The binder, an antibody Fv, covered a patch of bacterial protein archease where a loop runs from a short helix into a strand, together with parts of the neighbouring strands. All structures and outcomes here were computed, and none was measured.

Target sequence: MTAGFEILDHTADIGVRAWGRTPEEMFEHAVRALFHLMYDPATIAPRLAREVEVHAEGYEYLLVDLFNEILYLFDAEKLAFGDVTILELSPERARIRLVGEPFDPSRHEGRIYVKAATLHQLKVEKRDGLWMGEVYLDI

Starting design: VH: QVQLVQSGAEVKKPGASVKVSCKAFGYTFTFRVMHWVRQAPGQGLEWVGWIYPNNGRTKYAQKFQGRVTMTRDTSISTAYMELSRLRSDDTAVYYCARGDFYDDLSILDVWGQGTMVTVSS VL: DIQMTQSPSSVSASVGDRVTIACRASQDIDKALNWYQQRPGKAPQLLIYAADKLESGVPSRFSGSGSGTDFTLTINSLQPEDFATYYCQQDYTDATTFGGGTKLEIK

Here is the predicted structure of the unmutated complex.
Amino acid sequence: MTAGFEILDHTADIGVRAWGRTPEEMFEHAVRALFHLMYDPATIAPRLAREVEVHAEGYEYLLVDLFNEILYLFDAEKLAFGDVTILELSPERARIRLVGEPFDPSRHEGRIYVKAATLHQLKVEKRDGLWMGEVYLDI
Amino acid sequence: QVQLVQSGAEVKKPGASVKVSCKAFGYTFTFRVMHWVRQAPGQGLEWVGWIYPNNGRTKYAQKFQGRVTMTRDTSISTAYMELSRLRSDDTAVYYCARGDFYDDLSILDVWGQGTMVTVSS
Amino acid sequence: DIQMTQSPSSVSASVGDRVTIACRASQDIDKALNWYQQRPGKAPQLLIYAADKLESGVPSRFSGSGSGTDFTLTINSLQPEDFATYYCQQDYTDATTFGGGTKLEIK
């Protein structure tokens, strides 16, 4: 109820907006939004796990760095993920666990190819007791 | 010490349902897939399905689709398997088994002691 | 569905013998093949994973080999405690399957 995401789909721009009562909830939903853009997470079986750790100054840069690590795992290692757990989050560090399997075009439907997460209109803020994040994507 | 402790033996009539529990100790329950495997008397191992406790997603062997439901309660680190519309050929020992941590979550490295379910007319 | 066929269904051997057990997959499963030992009245125990890697605590007289569709489990210098049934299992897909088992009887 108090956490979720939506896709930002304007004529020229694609991005995600996510929210939660904690930064952890907002980060989790932002990552889930990225999965939904790339493929159908419900079709990705829990066959392997990866941990990702990033360091940056502030939640905004942490979120972009996490997105780009997830994109790297898809592009370079052909890994798709159906689940995420935030293991540790501070304004300087994020550590997450991703669970999924190798992407198989015969079993999985690819959706949007995402080249990178960008700094364009990047925003993380707390408003009315909710943390909100917006990340725009280079497709 | 890592272990899986299952509920006790059950005797059921045809047409009934049975729910077997599997309580996990010594590891983070939500990090590992839990499998259910059965073995009829004198027979081999037969995979029933798995549940991923972190999100509750399941996969069932096609033979059991429509009759089996796997659930979990993460607050007490317990997985459940319910099999409905029981038949005499459902008589078996039902095992829970834990998947590996990082690579290949279907490598079954820890097994419960088994639960005998007897279906007799 | 990936079908796993084990042979032989049973074998009788003496202490000290070398025994091999075969497992064949209905399709290429790379090295996604595990072996389990089940002693009478006990739960199965993981013996070998990824076709040829020994689980911690498994005696070195056990070895696995193979890739693709044909796999073997070898026991060098059979011991009395190796009396058990052995199962192979593919984990190539998210719908894992077991072989029919091989019962090893010690004479």

Binder residues are marked HC (heavy chain) or LC (light chain), and unmarked residues belong to the target. Numbering is sequential along each chain rather than by an antibody scheme.

## Round 1: HC 52 and 105

The first variant had phenylalanine in place of HC Tyr52 and lysine in place of HC Leu105. The tyrosine had rested against Pro46, Asp83 and Val99 and hydrogen-bonded to Asp83, while the leucine had grazed Arg47. Computed binding went down sharply from the start, and no reliable pose emerged. Losing the tyrosine hydroxyl or bringing a positive charge near Arg47 could have been responsible.

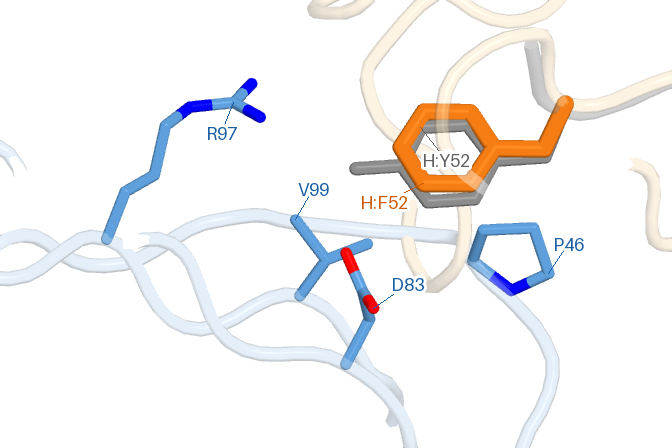
Phenylalanine in place of HC Tyr52, overlaid on the earlier pose, with the old side chain gray, the new one orange and target Pro46, Asp83 and Val99 blue. Here and below, any dashes link polar atoms that lie close in one sampled model; the description keeps to bonds found in a majority of the models.

## Round 2: HC 31 and 54

Glutamine went in place of HC Phe31, which had lain against Leu87 and Arg97, and valine in place of HC Asn54, which had hydrogen-bonded to Asp83. Predicted affinity was far lower, with no dependable placement. Glutamine probably packed less well than the ring, and a valine side chain cannot hydrogen-bond.

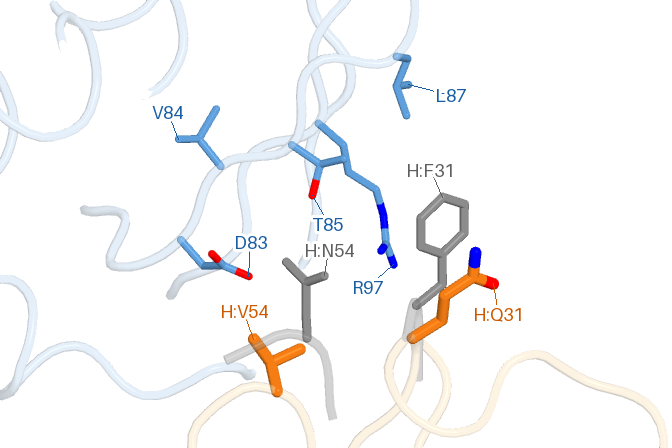
Glutamine at HC 31 and valine at HC 54, with Asp83, Leu87 and Arg97.

## Round 3: HC 57 and LC 94

This round put tryptophan in place of HC Arg57 and leucine in place of LC Asp94. The arginine had hydrogen-bonded to the backbone of Ala42 and Ile44, and the aspartate had touched Ala45 and Arg47. The pair was predicted to be very damaging. The pose was uncertain, but tryptophan seemed unlikely to reproduce arginine's bonds at the helix end.

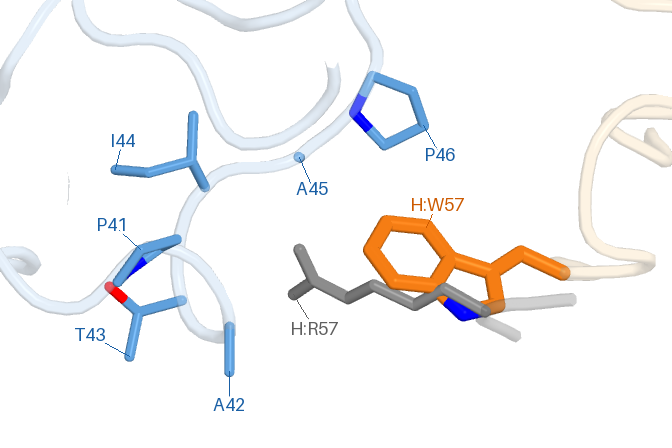
Tryptophan in place of HC Arg57, with the target stretch from Pro41 to Pro46.

## Round 4: HC 31 and 33

Lysine was tried in place of HC Phe31, the ring against Leu87 and Arg97, with isoleucine in place of HC Val33, which had met Pro46. The variant was a much poorer predicted binder and could not be placed reliably. Lysine may have repelled Arg97, or isoleucine crowded Pro46.

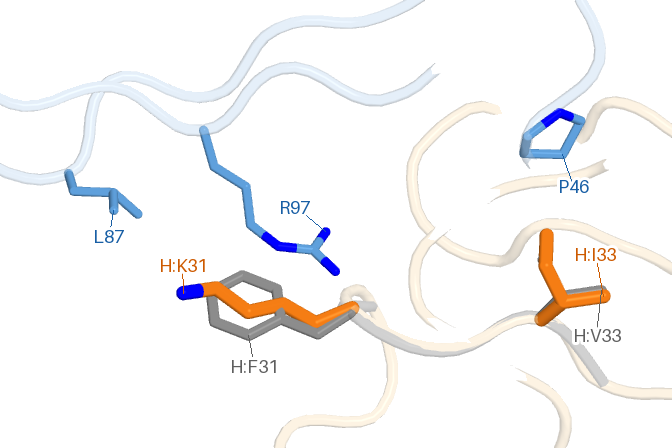
Lysine at HC 31 and isoleucine at HC 33, overlaid on the earlier pose with Pro46, Leu87 and Arg97.

## Round 5: HC 52 and 55

Asparagine stood in place of HC Tyr52, which had spanned Pro46, Asp83 and Val99, and arginine in place of HC Asn55, which had brushed Gly82 and Asp83. Computed binding went down steeply, leaving no trustworthy pose. Asparagine was plausibly too small to cover the tyrosine's surface. The start remained the running best.

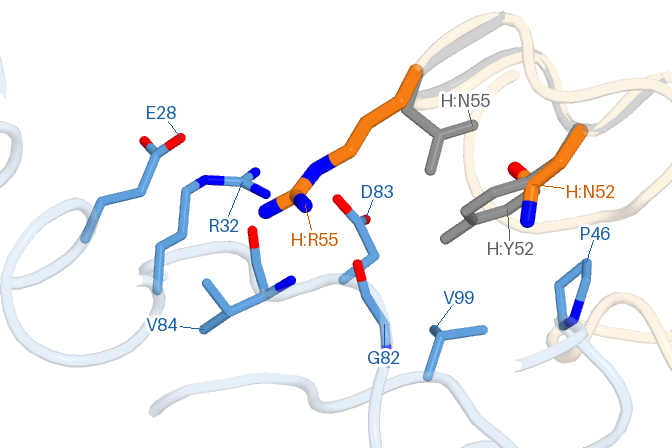
Asparagine at HC 52 and arginine at HC 55, overlaid on the earlier pose with Pro46, Gly82, Asp83 and Val99.

## Round 6: HC 54 and 104

The swaps were arginine in place of HC Asn54, which had bonded to Asp83, and glutamate in place of HC Asp104, which had scarcely reached Arg47 and Leu48. The variant was predicted to bind more tightly and became the running best.

HC Arg54 formed salt bridges with Glu28 and Asp83 and hydrogen bonds to Thr85 and the Val84 backbone, despite lying near the target's Arg32. HC Glu104 met Leu48 and Pro102 and paired with Arg50. Both longer side chains reached opposite charges, so either could have supplied the gain.

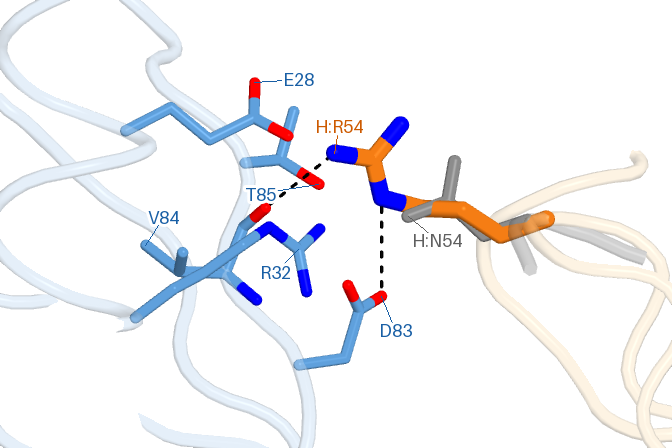
Arginine in place of HC Asn54, with target Glu28, Arg32, Asp83, Val84 and Thr85.

## Round 7: HC 54 and LC 94

Glycine went in place of HC Arg54, the partner of Glu28 and Asp83, and asparagine in place of LC Asp94, which had touched Ala45. Predicted affinity was far below that of the running best, and the pose was unresolved. Removal of the arginine's polar network seemed the likelier cause.

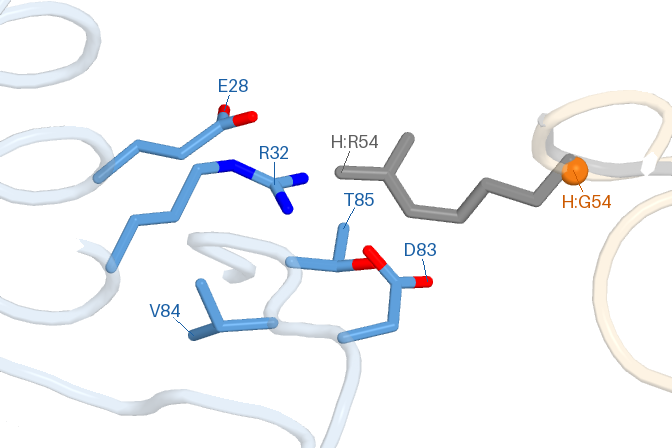
Glycine in place of HC Arg54, overlaid on the earlier pose with Glu28, Asp83 and Thr85.

## Round 8: HC 101 and LC 94

This variant carried glycine in place of HC Phe101, which had lain across Pro46, Arg47 and Leu48, and arginine in place of LC Asp94, beside Ala45. It was predicted to bind much more weakly, with no credible pose. Glycine probably left a gap and loosened the binder's loop, and the added arginine may have repelled Arg47.

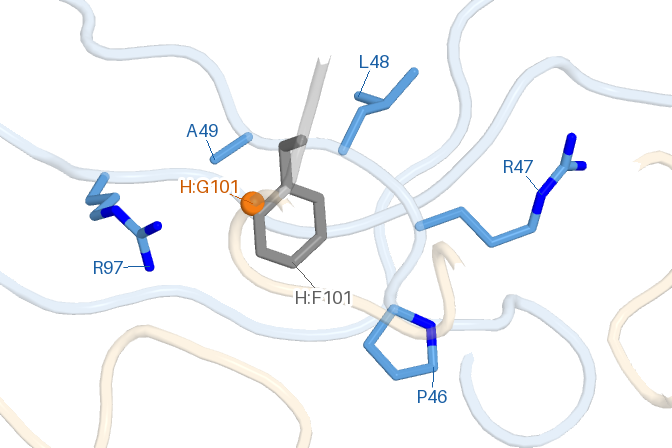
Glycine in place of HC Phe101, overlaid on the earlier pose with Pro46, Arg47 and Leu48.

## Round 9: HC 31, 50 and 106

Three swaps came together: glutamate in place of HC Phe31, leucine in place of HC Trp50 and glutamine in place of HC Ser106. The phenylalanine had contacted Leu87 and Arg97, the tryptophan had pressed against Pro46, and the serine had skimmed Pro46 and Arg47. Computed binding went down greatly, and no reliable complex emerged, perhaps because two aromatic surfaces disappeared at once.

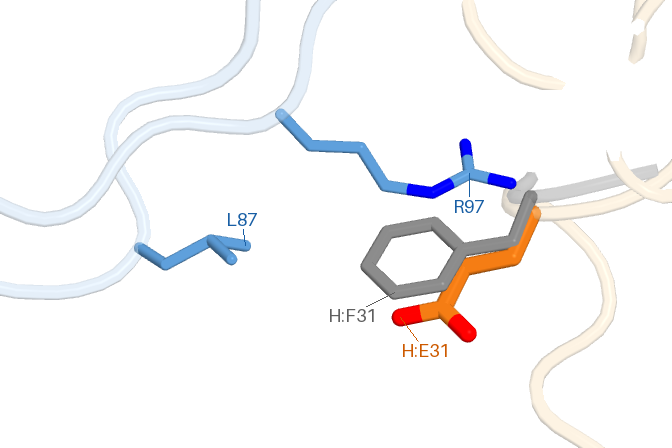
Glutamate in place of HC Phe31, overlaid on the earlier pose with Leu87 and Arg97.

## Round 10: HC 54 and 106, LC 91

Threonine went in place of HC Arg54, tyrosine in place of HC Ser106 and tryptophan in place of LC Asp91. The arginine had bridged Glu28 and Asp83, while the other two had grazed Arg47. The result was a far poorer predicted binder.

HC Thr54 hardly reached Asp83. HC Tyr106 settled against Arg47 and new backbone hydrogen bonds appeared elsewhere, but these apparently could not offset the lost salt bridges and reduced packing at Arg97 and Leu48.

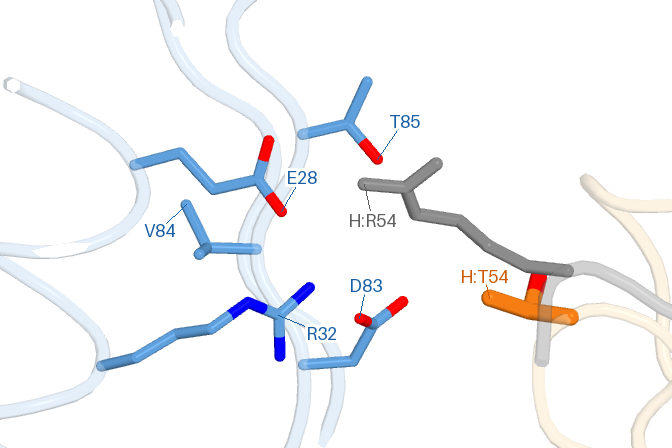
Threonine in place of HC Arg54, with Glu28, Asp83 and Thr85.

## Round 11: HC 52 and 106

Glutamine was put in place of HC Tyr52, the ring over Pro46, Asp83 and Val99, and arginine in place of HC Ser106, at the edge of Pro46 and Arg47. Predicted affinity was much lower and the placement uncertain. Lost ring packing or repulsion from Arg47 could have explained it.

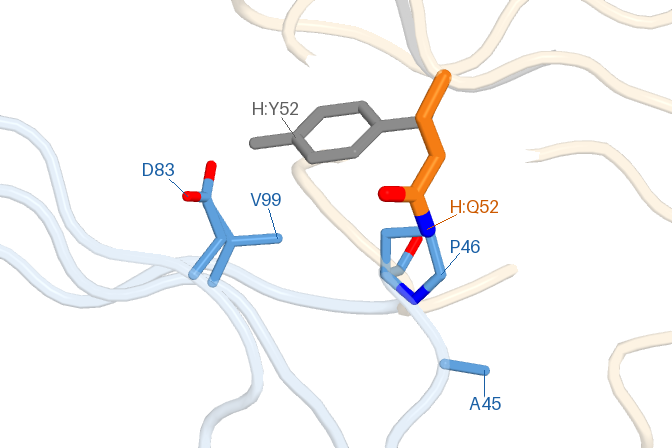
Glutamine in place of HC Tyr52, overlaid on the earlier pose with Pro46, Asp83 and Val99.

## Round 12: HC 32 and 105, LC 32

This round put aspartate in place of HC Arg32, asparagine in place of HC Leu105 and tyrosine in place of LC Ala32. The arginine had sat near the like-charged Arg97, the leucine had brushed Arg47, and the alanine had made no lasting contact. Computed binding went up, and all three swaps were carried forward.

The new contacts were faint: HC Asp32 with Arg97, HC Asn105 with Arg47, and LC Tyr32 with Arg47 and Pro102. They explained little, although relief of the repulsion at Arg97 may have helped.

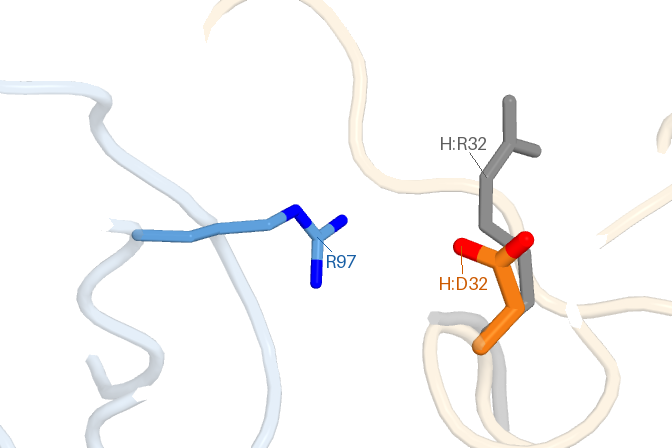
Aspartate in place of HC Arg32, with target Arg97.

## Round 13: HC 50 and 101, LC 32

The variant had phenylalanine in place of HC Trp50, tryptophan in place of HC Phe101 and glutamine in place of LC Tyr32. HC Trp50 had met Pro46, HC Phe101 had covered Pro46 through Ala49 and Val99, and LC Tyr32 had skimmed Arg47 and Pro102. The combination was predicted to be severely damaging.

HC Phe50 still met Pro46, but HC Trp101 lacked the Pro46 and Val99 contacts, and HC Arg54 lost its bridge to Glu28. Ring shape may therefore have mattered more than aromatic character alone.

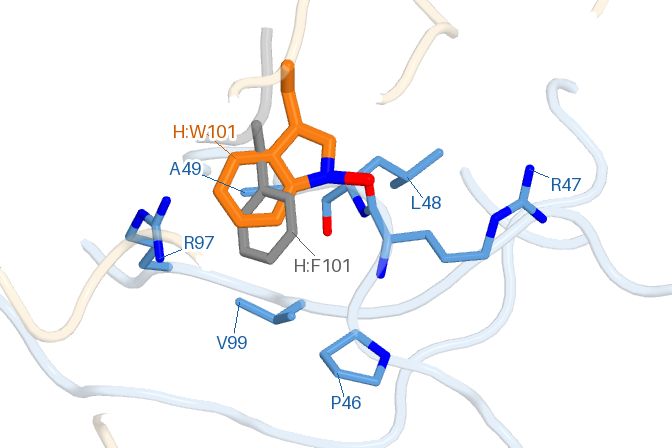
Tryptophan in place of HC Phe101, with Pro46 through Ala49, Arg97 and Val99.

## Round 14: HC 52 and 57, LC 92

Asparagine went in place of both HC Tyr52 and HC Arg57, and phenylalanine in place of LC Tyr92. HC Tyr52 had engaged Pro46 and Asp83, HC Arg57 had bonded to Ala42 and Ile44, and the LC Tyr92 backbone had bonded to Arg47. The variant was predicted to bind far more weakly and lacked a reliable pose. The HC swaps seemed the likelier causes, since phenylalanine could still make a backbone bond.

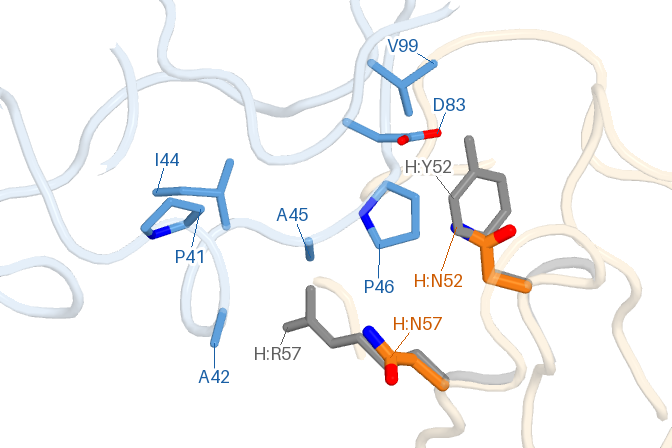
Asparagines at HC 52 and 57, overlaid on the earlier pose with Ala42, Ile44, Pro46 and Asp83.

## Round 15: HC 31, 54 and 104

The swaps were tyrosine in place of HC Phe31 (against Leu87 and Arg97), glutamate in place of HC Arg54 (paired with Glu28 and Asp83) and valine in place of HC Glu104 (paired with Arg50). Computed binding went down heavily, without a dependable pose. An acid facing two target acids was a plausible cause, though it was not isolated.

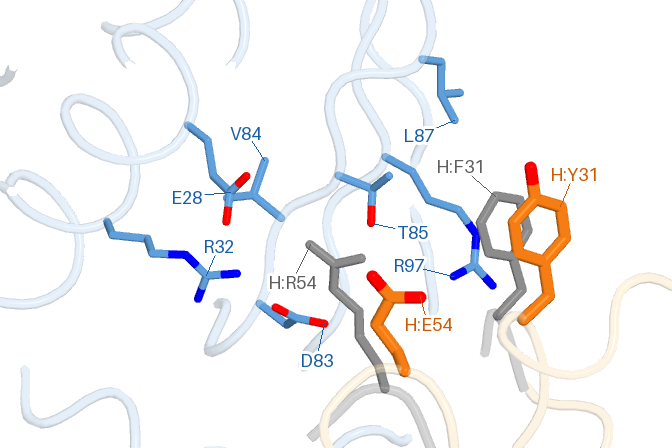
Glutamate at HC 54 and tyrosine at HC 31, with Glu28, Asp83, Leu87 and Arg97.

## Round 16: HC 104 and LC 92

Valine in place of HC Glu104 was now combined with tryptophan in place of LC Tyr92, whose backbone had bonded to Arg47. The glutamate had touched Leu48 and paired with Arg50, close to the like-charged Glu77. Predicted affinity was lower. LC Trp92 kept the backbone bond, whereas HC Val104 made no lasting contact, which suggested that the glutamate's interactions had mattered.

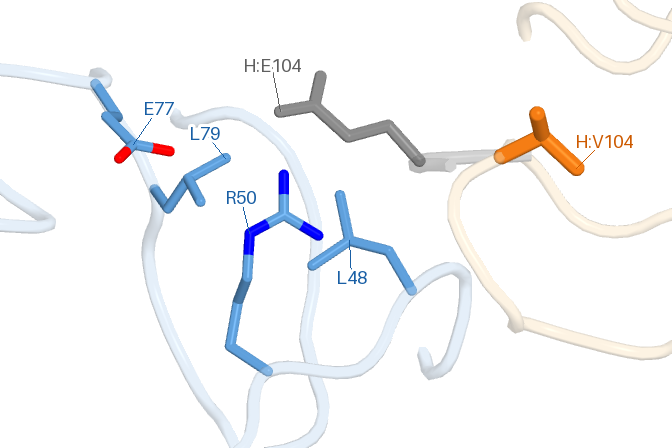
Valine in place of HC Glu104, with Leu48, Arg50 and Glu77.

## Round 17: HC 104 and LC 93

Aspartate, the starting residue, went in place of HC Glu104, beside Leu48, Arg50 and Glu77, and proline in place of LC Thr93, which had grazed Arg47. The pair was predicted to be advantageous and was kept.

HC Asp104 retained Leu48 and the Arg50 salt bridge without the close approach to Glu77. LC Pro93 rested against Arg107 and bonded through its backbone to Arg47. Less repulsion or a stiffer LC loop may have outweighed the contacts lost between HC Phe31 and Leu87, LC Tyr92 and Arg47, and LC Asp94 and Ala45.

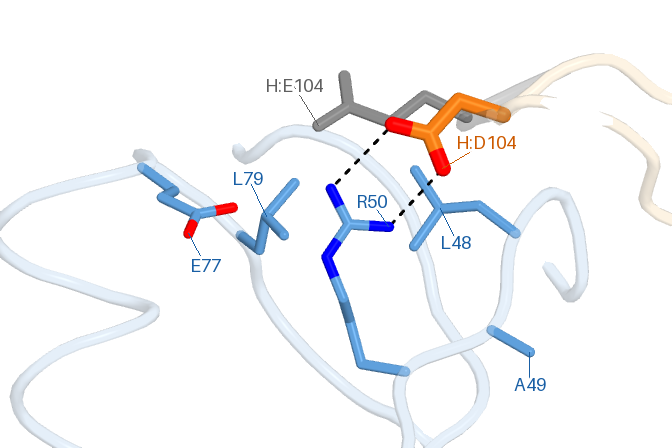
Aspartate in place of HC Glu104, with Leu48, Arg50 and Glu77.

## What the predictions favored

The round 17 design was the best overall, a far better predicted binder than the start, with a confidently modelled interface. It differed from the start by HC Asp32, HC Arg54, HC Asn105, LC Tyr32 and LC Pro93.

Final design: VH: QVQLVQSGAEVKKPGASVKVSCKAFGYTFTFDVMHWVRQAPGQGLEWVGWIYPRNGRTKYAQKFQGRVTMTRDTSISTAYMELSRLRSDDTAVYYCARGDFYDDNSILDVWGQGTMVTVSS VL: DIQMTQSPSSVSASVGDRVTIACRASQDIDKYLNWYQQRPGKAPQLLIYAADKLESGVPSRFSGSGSGTDFTLTINSLQPEDFATYYCQQDYPDATTFGGGTKLEIK

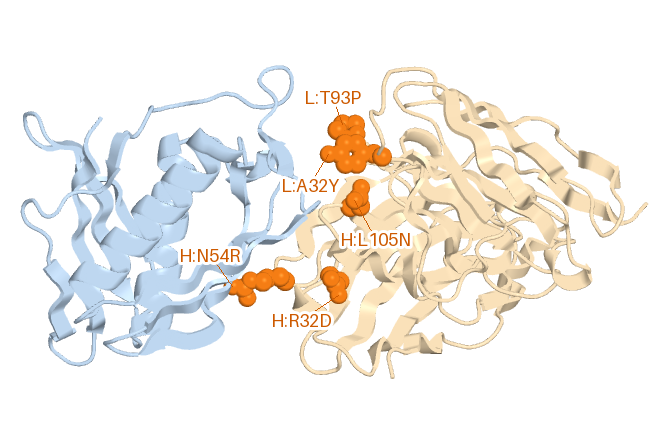
The whole final complex, target pale blue and binder pale orange, with side chains that differ from the start as orange spheres.

Every round combined swaps, so preferences at single positions remained inferences. The predictions favored a close-fitting, largely aromatic cluster around Pro46, made of HC Val33, HC Trp50, HC Tyr52 and HC Phe101, with the tyrosine also bonding to Asp83 and HC Phe31 lying against Arg97. Around it they favored arginine at HC 54 for Glu28 and Asp83, arginine at HC 57 for the backbone at the helix end, and an acid at HC 104 for Arg50. Arg47 was held by the ring of LC Tyr32 and the backbones of LC Asp91 and LC Pro93.

The predictions disfavored variants that removed or reshaped the central rings, replaced either bonding arginine, dropped the acid facing Arg50, or placed positive charge beside Arg47 or Arg97.